The target is a ribonuclease from Vibrio.

Target sequence: MEVIHHGGKHTVTGSCHELRDSGQAVLIDCGLFQGLDLQGKKLQGADTHPLDIEFETSHLNALLLTHTHIDHIGRLPWLLASGFNQPIYCTQATAELAPLMIEDGLKLQGLSNKQSKLILKKIHSLIAPNPYGEWFPIKSKQQKNGKDPHRPNTLHARFQPAGHILGSAYIEIKLPTKRW

Starting minibinder sequence: QQRVIFDPSIEEEALEKEEKLFKKYKKLLEKYKGDPKKRKKVLKQYVKELLEVQKNHPSPLHYTIVNDN

In silico complex, binder last:
């Protein structure tokens, strides 16, 4: 098991964490860099956009969202632009709120109405709401056996109430039991 | 069994304000259950007030490893 921090370890904004285990990878949050963290990104180079995704995304099986905070969801448009095309798991309320918060962020970034509509349509197509308290399997891209979705190397996730924001959750990831 | 827990609720400076909004808008969404137009207006207003509270109030994420056996 390995956790890779793409934001929110050495920054206070831009929460973005990759969990790797048993040949599976998932992303937890993909947030916007703001304030001093955004200023630091701008100083890194004139030819890079500070919100560009600078890490590999083609191996990710899913994105999981904890709550509707721009520091946790705000880079979703840039994640999609990187080619991410996997389920976005979240609570029902986050599924309703996140597109609205992203829409406001895109207007502030100066994207055209046509560009914004395409991004929001893609977000809606990938969102997969799940209830609190229930374990669900995180599907692998290369799941070859559909007979048993609970194969030993499958990750499972569960949303649990975190409070203070409608739909907020802490996320539990159940790692596979090791076998010899 | 090993679990990894990703928890956004730790060290929030805007907690009191977010809880007030949560209580207010949860009641409004229940009031307009079954009215999609009013429900969407309520959600849009909630997002506007959330962004104002979240301005300069980061929400750090922490993870913990739990062994159940």

All structures and binding effects here are model predictions, so experiments might show something different.

What happens when the binder takes Pro60Gly, in its second strand? The mutation is predicted to strengthen binding and becomes part of the working design. Proline has no consistent partner on the target, and glycine only grazes the target's His72. So faint a contact hardly explains the gain, but removing the proline ring may let the backbone settle more comfortably against the target.

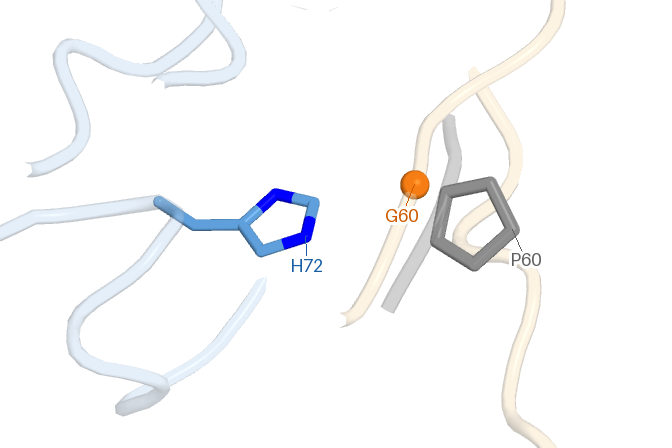
Pro60Gly beside the target's His72, with the old side chain in gray, the new residue in orange and the target in blue. These views use one predicted model apiece and draw its polar contacts as dashes; the discussion ignores those that don't recur across predictions.

How does Pro58Asn fare, in the binder loop just before that strand? It ranks about level with the working design, so proline stays. The ring rests against the target's Val12, whereas asparagine only brushes its Thr13, Gln34, His69 and Asp71. The binder's Leu50 also loses touch with the target's Met101, at no evident net cost.

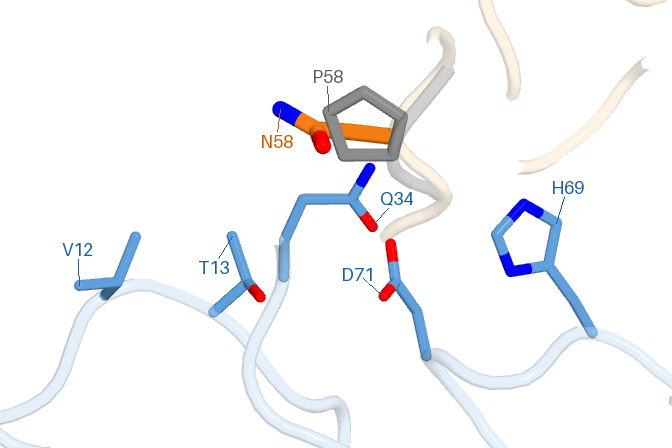
Pro58Asn among the target's Val12, Thr13, Gln34, His69 and Asp71.

What does Phe6Ile do in the binder's first strand? It is expected to hurt and is dropped. Both residues share a backbone hydrogen bond with the target's Ile171 and touch its Ile28 and Ile173. Isoleucine adds side-chain contact with Ile171 but misses the target's Val3 and Leu19, which suggests that the aromatic ring covers this hydrophobic patch better than a smaller, branched side chain.

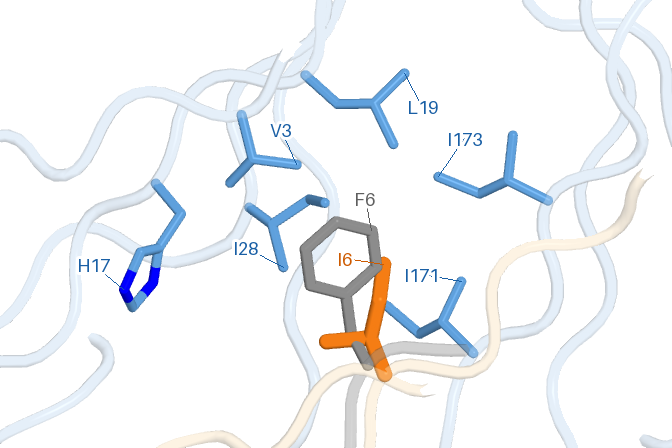
Phe6Ile with the target's Val3, Leu19, Ile28, Ile171 and Ile173.

What about Leu61His, in the binder's second strand? This is predicted to be very harmful, and leucine stays. Leucine lies against the target's His17 and Ile28. Histidine hydrogen-bonds to the target's Ser15 and His17 and meets its His72, but gives up Ile28. The new bonds probably cannot repay the lost hydrophobic contact and the cost of pulling a polar ring out of water.

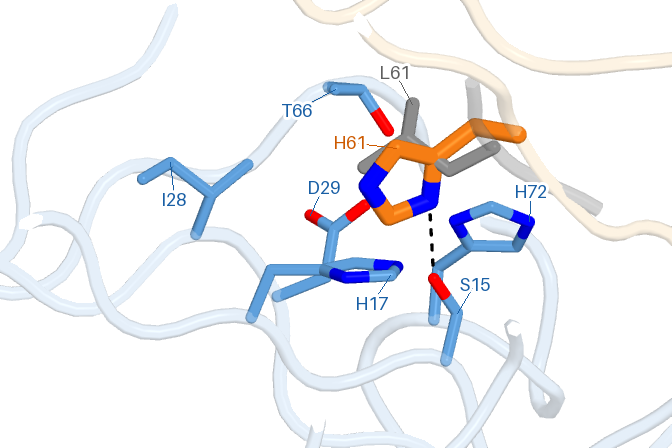
Leu61His near the target's Ser15, His17, Ile28 and His72.

How does the binder's second helix take Leu43Phe? The design ranks far lower and is set aside. Phenylalanine keeps leucine's contact with the target's Leu97 and adds Leu100, but contacts shift elsewhere. The binder's Phe22 leaves the target's His164 and Ile165, and its Arg39 loses a salt bridge to the target's Glu96. Although the binder's Pro8, Ile10 and Glu18 gain contacts, the ring may push the binder into a poorer overall fit.

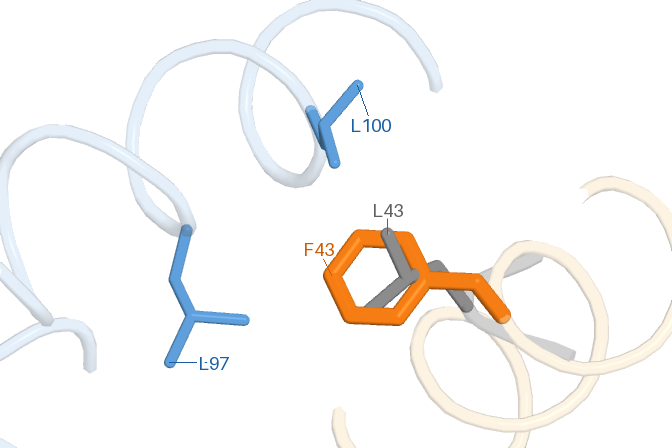
Leu43Phe by the target's Leu97 and Leu100, with the old binder overlaid on the new pose.

What comes of Lys44Arg, next along that helix? It is predicted to be harmless but brings no clear gain, so lysine remains. Both side chains lie along the target's Leu100, and arginine adds a salt bridge to its Glu103. Such bridges often contribute little when water competes for the charges, which may be the case here.

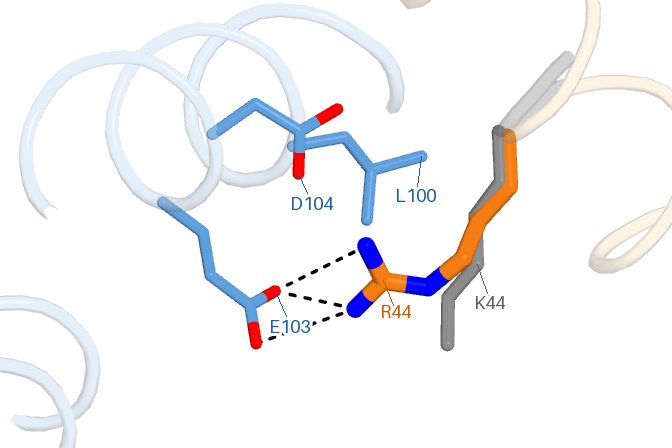
Lys44Arg with the target's Leu100, Glu103 and Asp104.

And Gln54Arg, toward the end of the same helix? Binding is predicted to weaken, so the mutation is not kept. Glutamine hydrogen-bonds to the target's backbone at Thr68 and Ile70. Arginine stays against the target's His69 but swaps those bonds for one to His67 and a salt bridge with Asp71. Despite some gains elsewhere, the binder's nearby Leu50, Leu51 and His57 lose contacts, suggesting that the longer side chain unsettles this region.

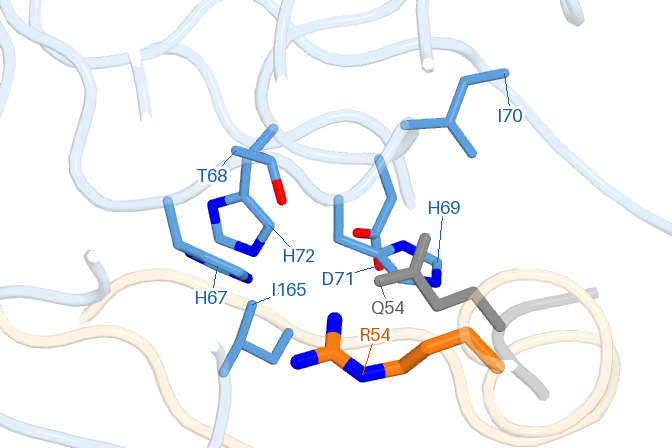
Gln54Arg beside the target's stretch from His67 to His72.

What is the effect of His57Tyr, in the binder loop after the helix? The ranking is essentially unchanged, and histidine is retained. Either residue hydrogen-bonds to the target's His69 through its own backbone, which probably explains why exchanging the rings matters so little.

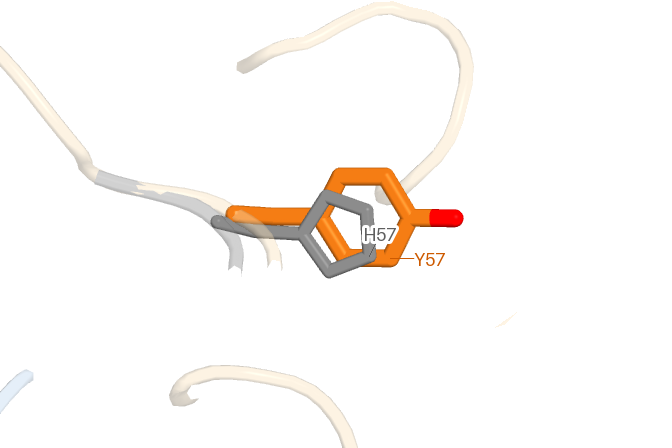
His57Tyr, with no target residue near enough to be shown.

How does Gln1His play out at the binder's N-terminus? It is expected neither to help nor to hurt, and is not carried forward. Histidine still leans on the target's Lys174 but lacks glutamine's hydrogen bonds to its Thr177 and Leu175 backbone. At the tip of the chain, those bonds seem to be worth little.

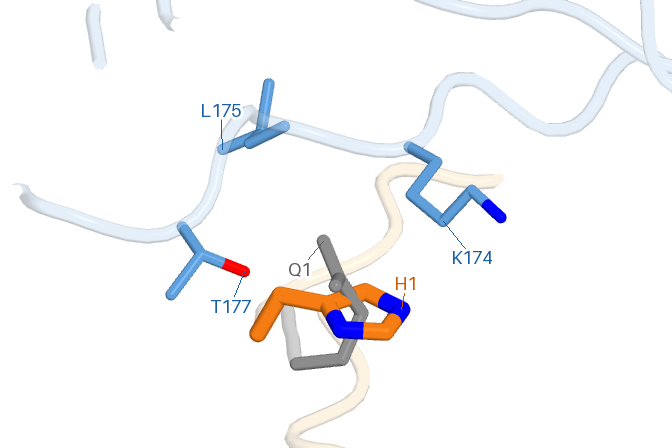
Gln1His next to the target's Lys174, Leu175 and Thr177.

What follows from Tyr63Lys, in the binder's second strand? Predicted binding stays about the same, and the working design keeps tyrosine. The ring touches the target's Val3 and His5, while lysine reaches only Val3. The His5 contact appears dispensable, and lysine's hydrocarbon stem may be enough for Val3.

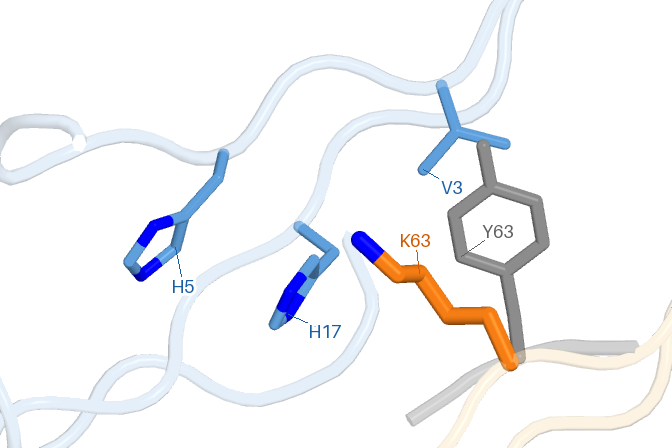
Tyr63Lys with the target's Val3, His5 and His17.

Where does Leu50Arg, in the binder's second helix, leave the design? It ranks lower, so leucine stays. Leucine sits against the target's Met101 and Ile165. Arginine keeps Met101 and hydrogen-bonds to the target's Thr68 but loses Ile165, and the binder's Tyr46 loses its bond to the target's Leu166 backbone. Even with new contacts from the binder's Ile10 and Leu43, a charge seems ill suited to these nonpolar surroundings.

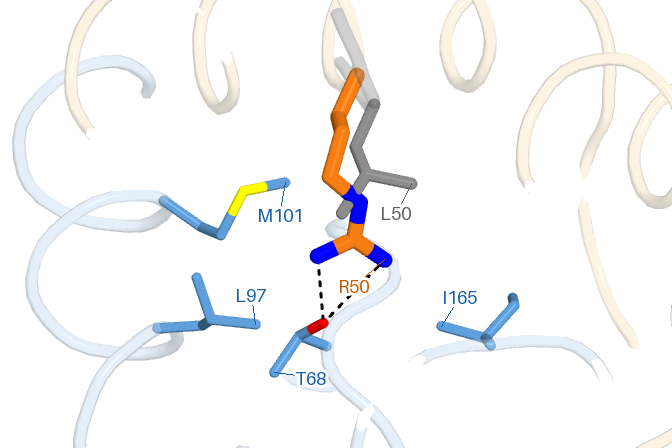
Leu50Arg among the target's Thr68, Leu97, Met101 and Ile165.

Back in the binder's second strand, what does Tyr63Leu bring? The mutation is predicted to be neutral and is not adopted. Like lysine, leucine holds the target's Val3 and lets go of His5, with small shifts along the binder's first strand. Together, these rounds suggest that position 63 does not need an aromatic ring.

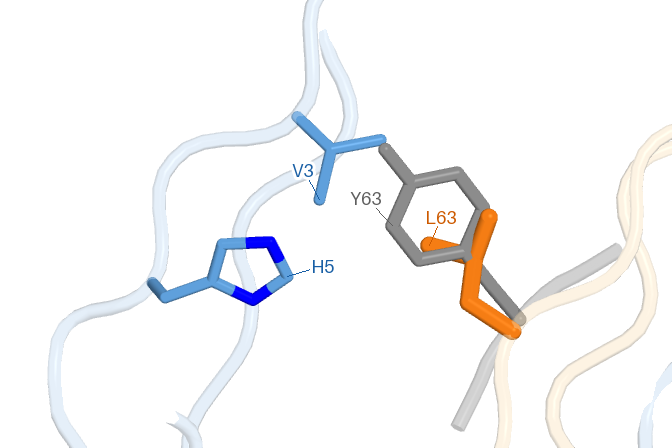
Tyr63Leu beside the target's Val3 and His5.

What happens with Gln54Asn, which shortens the amide side chain in the binder's second helix? It is predicted to be helpful and joins Pro60Gly in the working design. Asparagine still touches the target's His69 and bonds to its Ile70 backbone, but trades the Thr68 hydrogen bond for one to Asp71. The binder's Ile10, Glu18 and Leu50 now also reach His69, while its Leu51, His57 and Ser59 give up contacts. The shorter amide may let the binder close more snugly around this target loop.

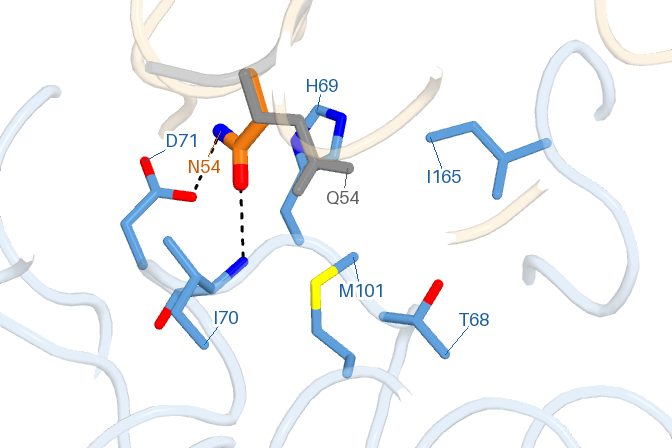
Gln54Asn with the target's Thr68, His69, Ile70 and Asp71.

How does Asn54Asp, similar in shape but negatively charged, compare? It is predicted to weaken binding, and asparagine stays. Aspartate remains against the target's His69 but loses the hydrogen bonds to Ile70 and Asp71. The binder's His57 and Ser59 regain contacts with His69 as its Ile10, Glu18 and Leu50 lose theirs. A likely reason is that a carboxylate cannot donate hydrogen bonds and would repel the target's Asp71.

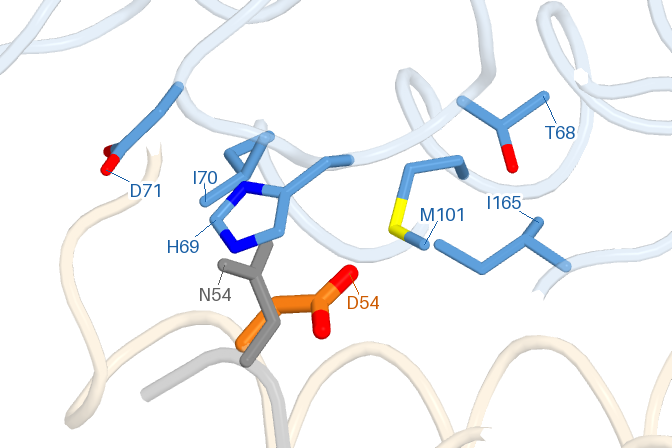
Asn54Asp near the target's Thr68, His69, Ile70 and Asp71.

What does Leu43Tyr do in the binder's second helix? It ranks about the same as the working design, which keeps leucine. Tyrosine retains the target's Leu97 and also touches Glu96, whose salt bridge to the binder's Arg39 disappears among other shifts. Phenylalanine cost that bridge too, so neither its loss nor ring size alone seems to explain that earlier drop. Here the binder's Phe22 keeps its contacts, which may matter, though the rounds start from different designs.

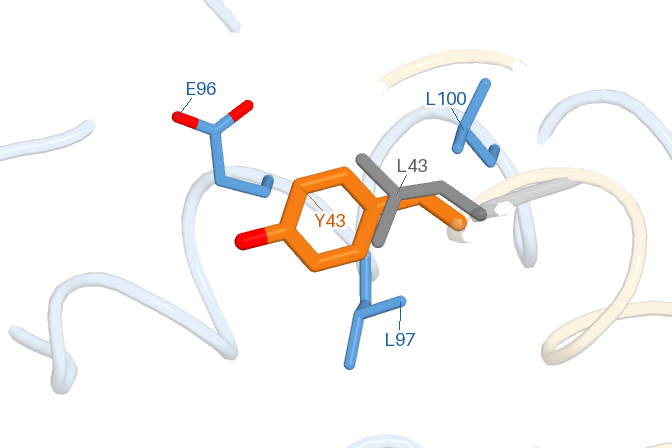
Leu43Tyr by the target's Glu96, Leu97 and Leu100.

And Arg3Asn, in the binder's first strand? No real change in binding is expected, and arginine remains. Asparagine keeps contact with the target's Lys174 but forfeits Trp135 and a salt bridge to Glu172. It also removes a positive charge from beside the target's Arg158, so relief from repulsion may balance the losses.

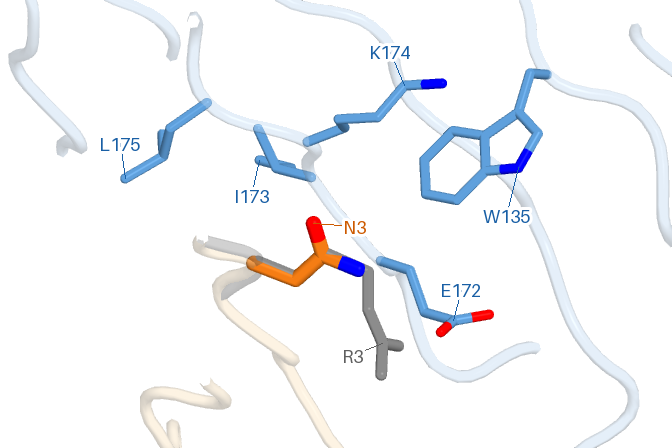
Arg3Asn with the target's Trp135, Glu172 and Lys174.

How does Val47Ser fare, midway along the binder's second helix? It is predicted to be harmless, though no improvement, and valine is kept. Valine meets the target's Leu97, Leu100 and Met101, while serine touches only Met101. The contacts do not clearly explain why this loss is tolerated.

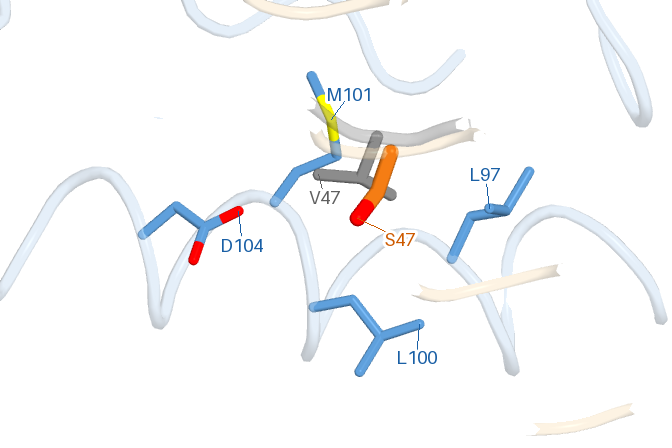
Val47Ser among the target's Leu97, Leu100, Met101 and Asp104.

What comes of Asn54Met, which makes that position in the binder's helix nonpolar? The mutation is expected to hurt and is discarded. Methionine touches the target's His69 and Met101 but lacks the hydrogen bonds to Ile70 and Asp71. The binder's Ile10, Glu18 and Leu50 again leave His69, with Ile10 and Glu18 meeting the target's His164 instead. Hydrophobic contact apparently cannot replace the amide's bonds.

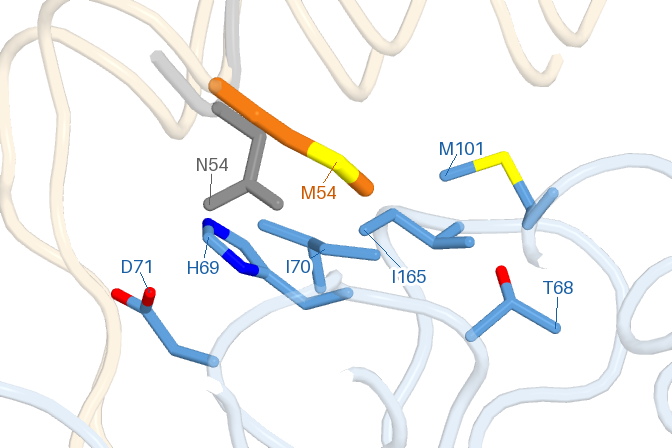
Asn54Met beside the target's His69, Ile70, Asp71 and Met101.

The best design overall carries Pro60Gly and Gln54Asn. It ranks far higher than the starting binder, and its interface is predicted with confidence.

Final sequence: QQRVIFDPSIEEEALEKEEKLFKKYKKLLEKYKGDPKKRKKVLKQYVKELLEVNKNHPSGLHYTIVNDN

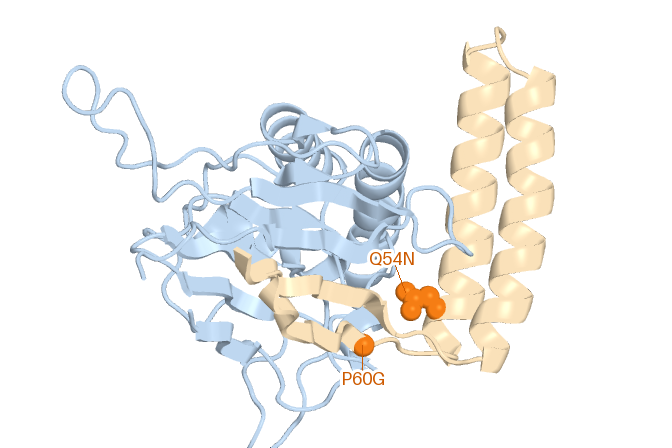
The final complex, with the target in pale blue, the binder in pale orange, and Pro60Gly and Gln54Asn marked by orange spheres.

The predictions favor a binder whose first strand pairs with the target's backbone at Ile171, Ile173 and Leu175, and whose helices cover the target's Leu97, Met101, Ile165 and Leu166. On the binder, they favor an aromatic ring at position 6 and leucines at 50 and 61. Against the target's loop from His69 to His72, they prefer glycine to proline at binder position 60, and a short, neutral amide at 54. Binder positions 1, 3, 44, 47, 57, 58 and 63 tolerate the substitutions tried.

The changes to avoid most are histidine at 61 and phenylalanine at 43, where leucine or tyrosine serves. Isoleucine at 6, arginine at 50, and a charged or nonpolar side chain at 54 are also disfavored. On this target, an extra hydrogen bond or salt bridge is not by itself expected to strengthen binding, least of all when it replaces a well-placed hydrophobic contact.